# Reading a nanobody interface on a helix-turn-helix protein

The target is a helix-turn-helix protein from Alphaproteobacteria, possibly one domain of a longer chain. The binding site covers one helix and the neighboring strands and loops.

Target sequence: MVTGNQIRIARFGLRWSVQQLGEKTGIPVRTIRRIESEDGVPASSASTVQHLTETLESAGIEFIGTPNDAPGIRIHKIDAPGSDE

Starting nanobody: QVQLVESGGGLVQPGGSLRLSCAASGFTVSDYSMAWFRQAPGKEREGVSWLGGITGITTYVDSVKDRFTISRHNANNTVYLQMNMLKPEDTAIYYCAALERGSNFWSRDRALYWGQGTQVTVSS

The predicted pose of the binder on its target:
Amino acid sequence: MVTGNQIRIARFGLRWSVQQLGEKTGIPVRTIRRIESEDGVPASSASTVQHLTETLESAGIEFIGTPNDAPGIRIHKIDAPGSDE
Amino acid sequence: QVQLVESGGGLVQPGGSLRLSCAASGFTVSDYSMAWFRQAPGKEREGVSWLGGITGITTYVDSVKDRFTISRHNANNTVYLQMNMLKPEDTAIYYCAALERGSNFWSRDRALYWGQGTQVTVSS
């Protein structure tokens, strides 16, 4: 399970704006902001949350911990999908 | 009861191709990120490729990039690894895995389910 705060932290770690994450996923910026504002597991649909997390993971994010035990991220250096290189 | 069944391994000459299959039962492959790992004799198990279940986004370790292709066919609930331009260094047992949310092929400890493995041997 991944928390909204972990998603926010992951996006900041990649130096992505909410707009950029919206463009990469097709998820409305308003929905992303709502998901990221939740301290716990987002109430949004599992597929919406998984779309966000898979996109972040493809760019080098590893989500660690659990919602109740030291939730965090690890950032790996890989080329992001959709990069021009 | 969840099961992953790998097939398609074998002996092949350098430069050859193989296609590995991973048939899943007890869950839908598109609900999970799926990955291939490999373990050569005397080495640690390493990630090879990753496929996002929802997004279909793929990632590869650099040593197989442009030679290997991960894909899935949802109608038969199967994940594939097409391996082209095989080298002796690709010799290993290849494992299919379903991953915990939030993980990629760096995180072998977060695999929920493993297949039994299929041997790939590349030698002249």

Numbering runs sequentially along each chain rather than following an antibody scheme. All structures and outcomes here are computed predictions, not measurements. Each trial mutates the binder and is compared with the baseline, the best design so far.

## Trial 1

True or false: G53P/L112F would favor binding. Prediction: False; it would disfavor binding.

The binder's Gly53, in CDR2, makes a backbone hydrogen bond to target Glu54, while Leu112 in CDR3 has no steady contact. Proline restricts the backbone and phenylalanine adds bulk, but with no reliable pose, neither can be singled out.

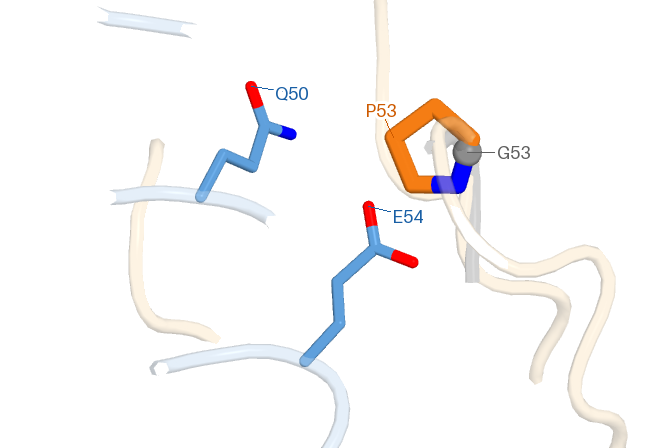
G53P near target Gln50 and Glu54, with the old side chain gray, the new one orange and target residues blue. Dashes in these pictures mark polar contacts in a single prediction; the description keeps to bonds found in a majority of the models.

## Trial 2

If we make G52Y/T55S/F105L, do we lose affinity? Prediction: Yes, it falls sharply.

In CDR2, Gly52 grazes target Glu54, and Thr55 hydrogen-bonds to it while packing against it and target His51. Phe105 in CDR3 has no steady partner. The variant adds one ring and removes another, and its placement is uncertain.

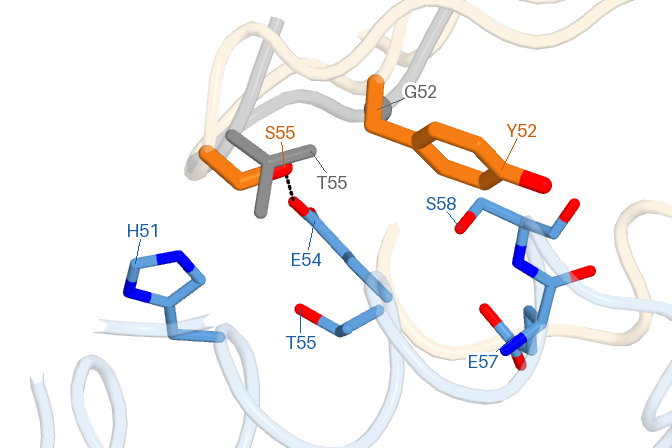
T55S and G52Y near target His51, Glu54 and Ser58.

## Trial 3

Would G52Y/T55S alone tighten or loosen the grip? Prediction: Loosen it greatly.

Keeping the binder's Phe105 does not restore a dependable pose, so F105L is not needed for the loss. The CDR2 pair is enough in this background.

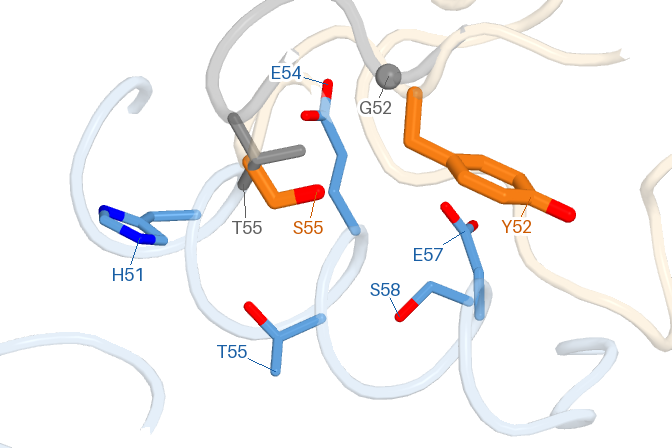
T55S and G52Y laid onto the earlier pose, near target His51, Glu54 and Ser58.

## Trial 4

Does S33T/G53K/I57V help or harm binding? Prediction: It harms it badly.

The binder's Ser33, in CDR1, brushes target Gln50 and Glu54, and Ile57 in CDR2 rests on target Ser58. Lysine could in principle pair with Glu54, but may crowd the space beside Gly53. No credible pose emerges to check this.

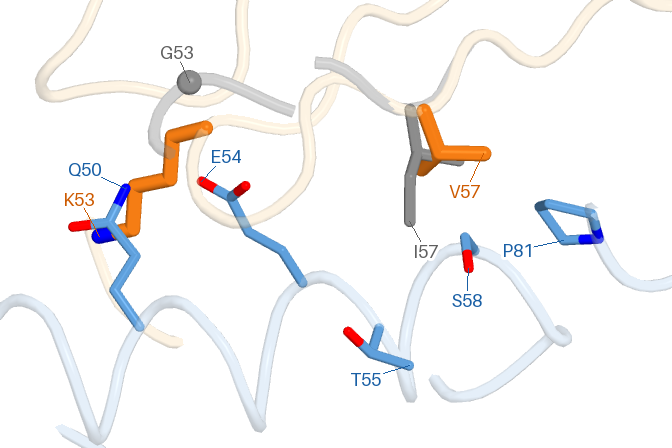
I57V and G53K laid onto the earlier pose, near target Gln50, Glu54 and Ser58.

## Trial 5

What affinity change is expected for I54T/T55N/I57D? Prediction: A large decrease.

The binder's Ile54 lies against target Gln50, His51 and Glu54. Both CDR2 isoleucines become polar, which probably sacrifices packing along the helix, though the modelled complex is too uncertain to confirm it.

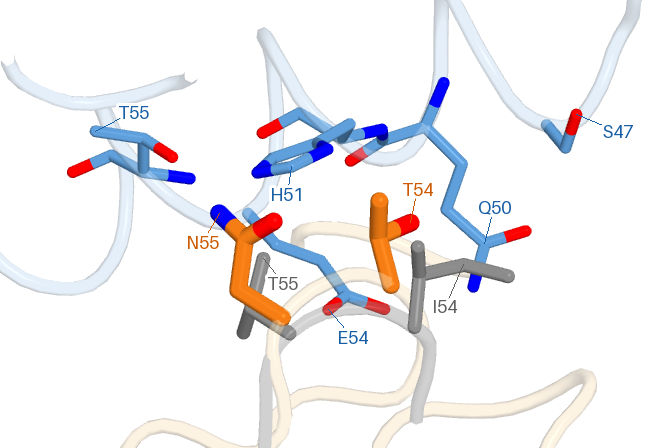
T55N and I54T laid onto the earlier pose, near target Gln50, His51 and Glu54.

## Trial 6

Which way does binding move with R101K/N104Q/S107P? Prediction: Downward.

These three CDR3 residues hydrogen-bond to target Gln50, the Glu57 backbone and Glu62, respectively. Lysine and glutamine alter the reach, and proline removes a hydroxyl. The pose becomes unreliable, perhaps because those bonds suffer.

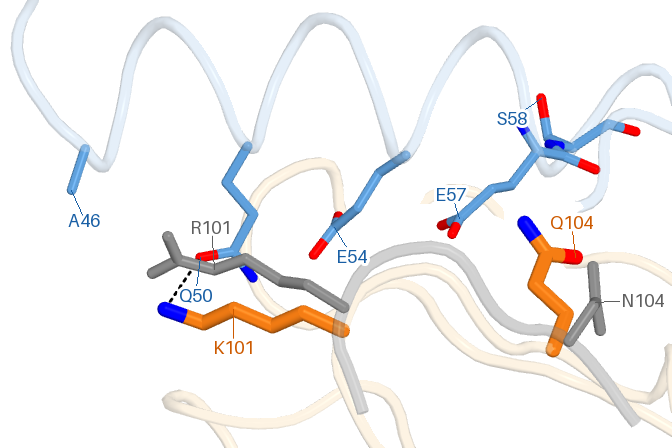
R101K and N104Q near target Gln50 and Glu57.

## Trial 7

True or false: G52Y/T55S/A111S would favor binding. Prediction: True, and strongly.

The pose shifts. The binder's Tyr52 lays its ring against target Glu54 and Ser58, while Trp50 leaves those residues for target Ala80 and Pro81. Binder Ser55 keeps both hydrogen bonds to Glu54, Ile57 gains target Thr55, and Gly102 loses its bond to target Glu57.

Only A111S separates this variant from trial 3, yet neither alanine nor serine at this CDR3 position steadily touches the target. The contacts do not explain the reversal; an effect on loop shape is possible. All three mutations enter the baseline.

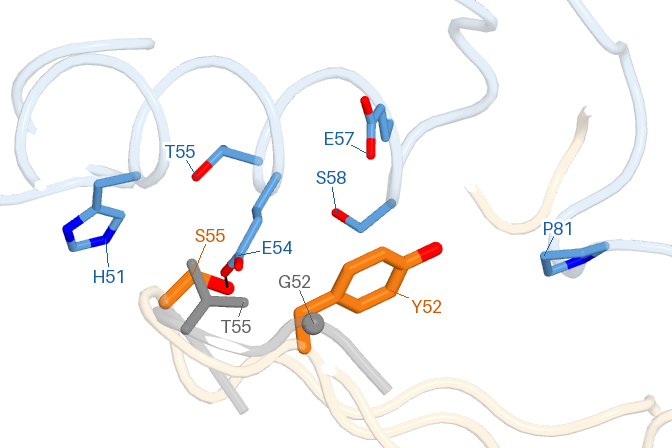
T55S and G52Y near target His51, Glu54 and Ser58.

## Trial 8

If we make I57Y/F105Y, do we lose affinity? Prediction: Yes, a great deal.

The binder's Ile57 now sits on target Thr55 and Ser58, and Phe105 on target Pro81. Tyrosines may be too bulky or polar for these spots, but the variant has no trustworthy pose.

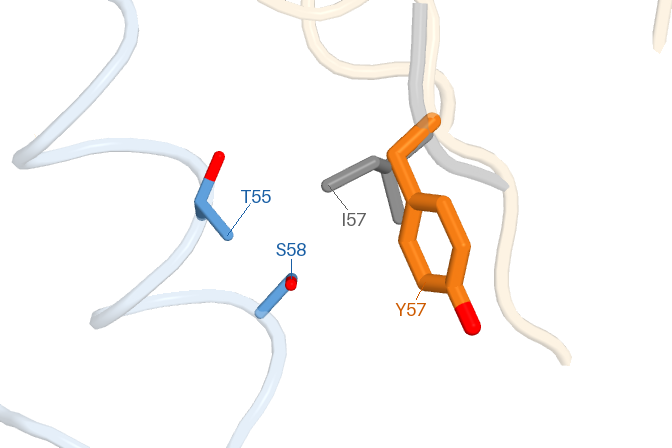
I57Y laid onto the earlier pose, near target Thr55 and Ser58.

## Trial 9

Would S55M/T59R tighten or loosen the grip? Prediction: Loosen it considerably.

Methionine lacks the hydroxyl that the binder's Ser55 offers target Glu54, and arginine enlarges CDR2's Thr59, which only skims target Ser58. The lost hydrogen bond is a plausible cause, although the pose is unresolved.

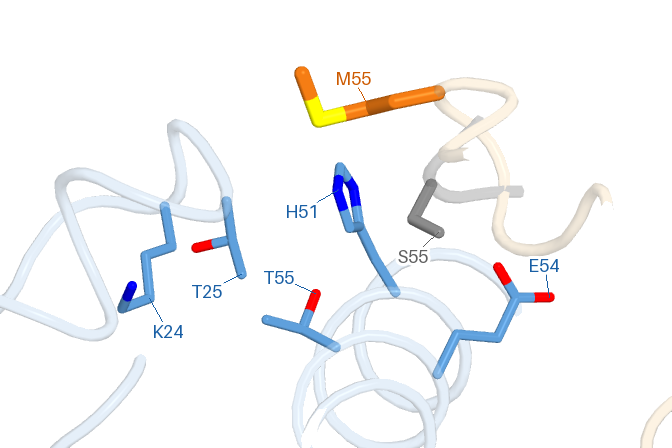
S55M laid onto the earlier pose, near target His51 and Glu54.

## Trial 10

Does G53R/R108L help or harm binding? Prediction: It harms it severely.

The binder's Gly53 now only grazes target Glu54, and Arg108 in CDR3 lightly touches target Asp84 and Glu85. Moving a positive charge between these acidic neighborhoods leaves no convincing pose, and such faint contacts do not say why.

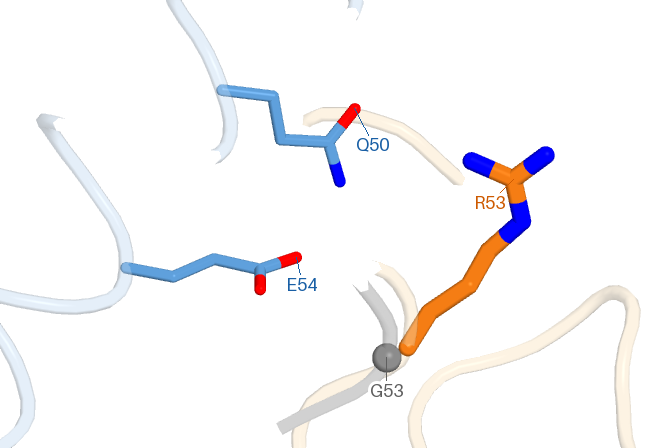
G53R near target Gln50 and Glu54.

## Trial 11

What affinity change is expected for G53N/I54N/I57Q? Prediction: A steep decrease.

Binder Asn53 stays marginal, but Asn54 hydrogen-bonds to the target's Ser47 backbone, and Gln57 to its Thr55 and Lys24 backbone. Binder Arg110 also gains a bond to the target's Gly82 backbone. However, the isoleucines' packing on target His51, Glu54 and Ser58 disappears, as does binder Trp106's on Glu57. Polar groups must shed water to bond, so the new bonds probably fail to repay the lost packing.

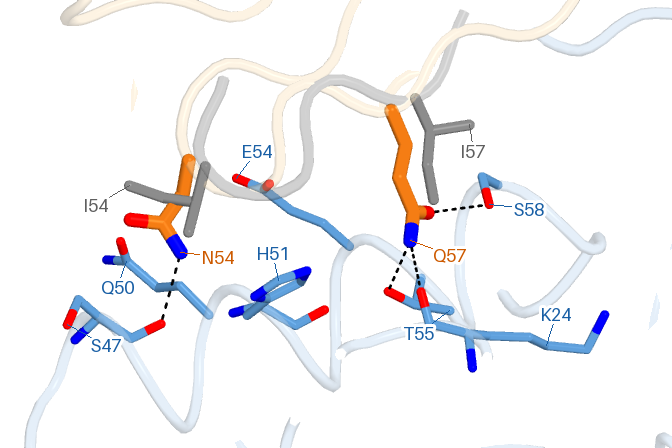
I54N and I57Q near target Lys24, Ser47, His51 and Thr55.

## Trial 12

Which way does binding move with W50M/R101Q/R108N? Prediction: Far downward.

The binder's Trp50 covers target Ala80 and Pro81, whereas Arg101 now lacks a steady contact and Arg108 is peripheral. No firm pose results. Losing the broad ring is one suspect; removing two positive charges near an acidic surface is another.

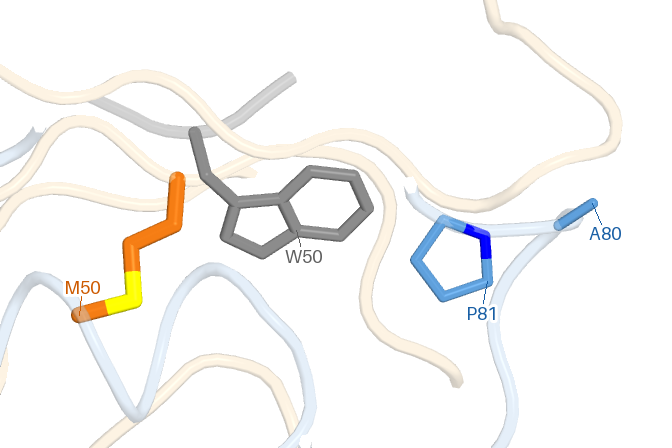
W50M near target Ala80 and Pro81.

## Trial 13

True or false: F105G/R110K would favor binding. Prediction: False; it would strongly disfavor binding.

Glycine removes the binder ring resting on target Pro81 and may loosen CDR3. Lysine keeps the charge of Arg110, which forms a salt bridge with target Glu85, but the pose is too doubtful to show whether that pairing survives.

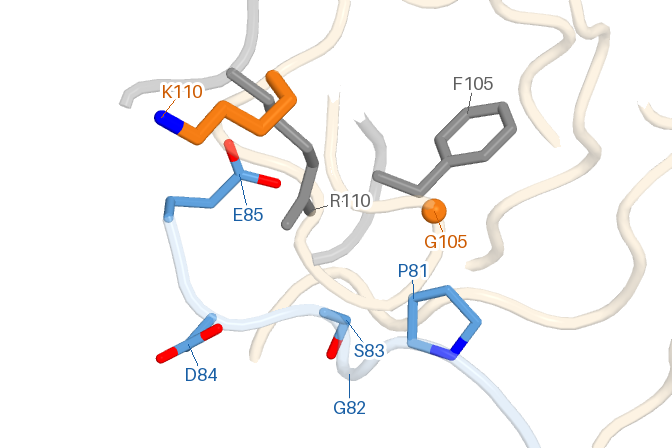
R110K and F105G laid onto the earlier pose, near target Pro81 and Glu85.

## Trial 14

If we make S55D/S107I, do we lose affinity? Prediction: Yes, heavily.

Aspartate puts a negative charge where the binder's Ser55 bonds to target Glu54, and isoleucine replaces a serine that brushes target Glu62. Repulsion is a reasonable inference, with no settled pose to support it.

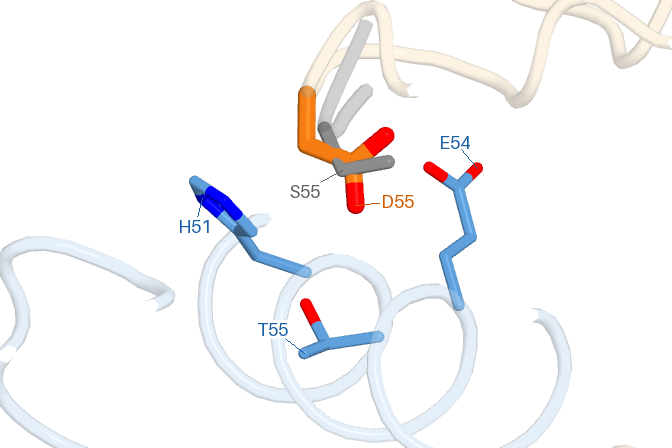
S55D laid onto the earlier pose, near target His51 and Glu54.

## Trial 15

Would I54V/R110T tighten or loosen the grip? Prediction: Neither, likely.

Binder Val54 preserves isoleucine's packing and backbone bond, and also touches target Ser47. Thr110 gives up the salt bridge to target Glu85, and binder Trp106 slips off target Glu57. The bridge looks dispensable, unless valine compensates. The baseline stays.

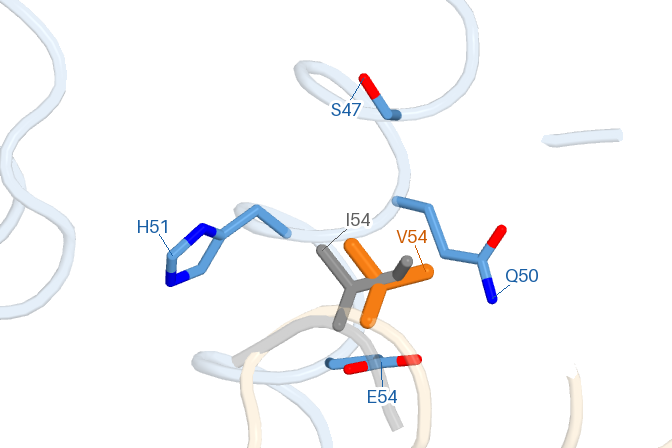
I54V near target Ser47, Gln50, His51 and Glu54.

## Trial 16

Does G53P/N104S help or harm binding? Prediction: It helps.

Binder Pro53 packs against target Glu54, which glycine only grazed, and may stiffen CDR2. Ser104 still brushes target Glu57 and Glu62 but no longer Phe63, and binder Trp106 loses its packing on Glu57. Proline fared differently in trial 1, with another partner mutation and pose, so context appears to matter and neither mutation earns sole credit. Both join the baseline.

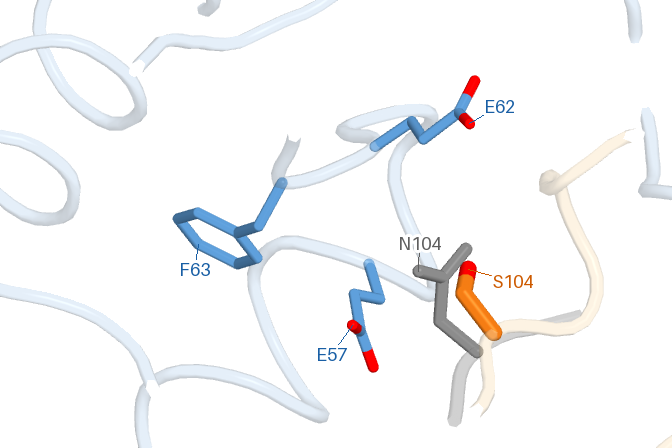
N104S near target Glu57, Glu62 and Phe63.

## Trial 17

What affinity change is expected for P53R/S55T? Prediction: A large decrease.

Binder Thr55 reproduces serine's contacts. Arg53 hydrogen-bonds to target Gln50 but abandons proline's packing on Glu54, and binder Arg110 loses its salt bridge. Since trial 15 tolerates losing that bridge, position 53 is the likelier cause.

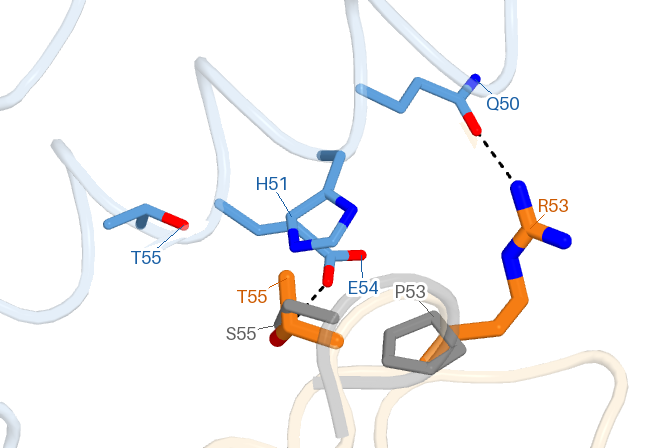
S55T and P53R near target Gln50, His51 and Glu54.

## Trial 18

Which way does binding move with P53A/S55M/T59D? Prediction: Sharply downward.

The binder loses both the ring and the hydroxyl that meet target Glu54, and gains an acid near target Ser58. Any of these could matter, as the variant cannot be placed reliably.

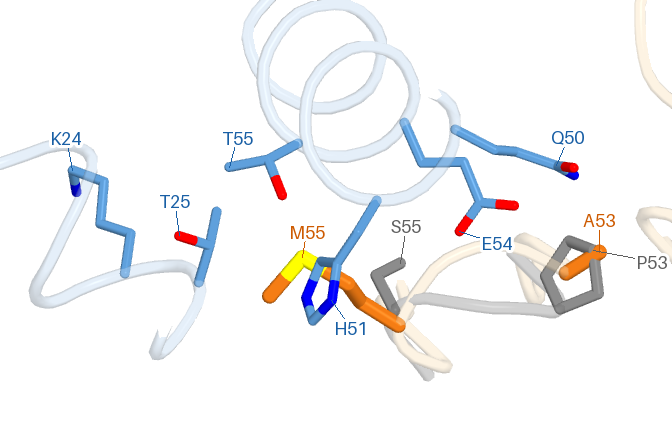
S55M and P53A laid onto the earlier pose, near target Gln50, His51 and Glu54.

## What the target wants

The best design comes from trial 16 and carries G52Y/G53P/T55S/N104S/A111S. It is predicted to bind far better than the start, with a confidently modelled interface.

Final sequence: QVQLVESGGGLVQPGGSLRLSCAASGFTVSDYSMAWFRQAPGKEREGVSWLYPISGITTYVDSVKDRFTISRHNANNTVYLQMNMLKPEDTAIYYCAALERGSSFWSRDRSLYWGQGTQVTVSS

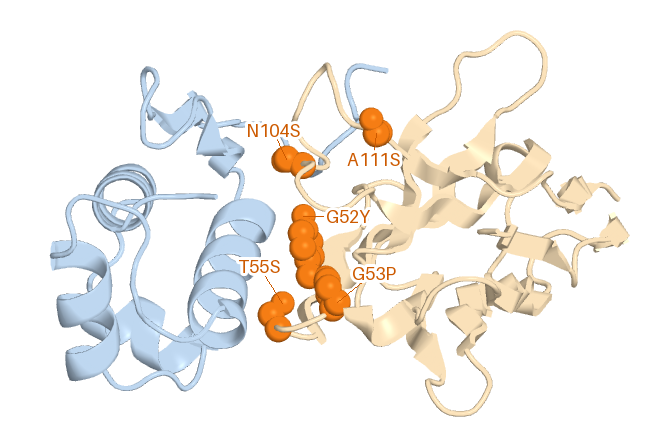
The final complex, with the target pale blue, the binder pale orange and side chains that differ from the start as orange spheres.

The predictions favor a CDR2 fitted closely around target Glu54: tyrosine at binder position 52, proline at 53, isoleucine or valine at 54, a small hydroxyl side chain at 55 and isoleucine at 57. Tyr52 and Ser55 are favored only together with Ser111, which has no steady target contact.

A second patch uses the binder's aromatic rings. Trp50, Phe105 and Trp106 gather on target Pro81, with Trp106 also reaching Gly60, Glu62, His76 and the Glu57 backbone. Binder Arg110's salt bridge to target Glu85 seems less important.

The predictions disfavor variants with long positive side chains at binder position 53, methionine or aspartate at 55, polar replacements for both CDR2 isoleucines, or no ring at 50 or 105. Each of these comes with other mutations, so the individual warnings remain inferences.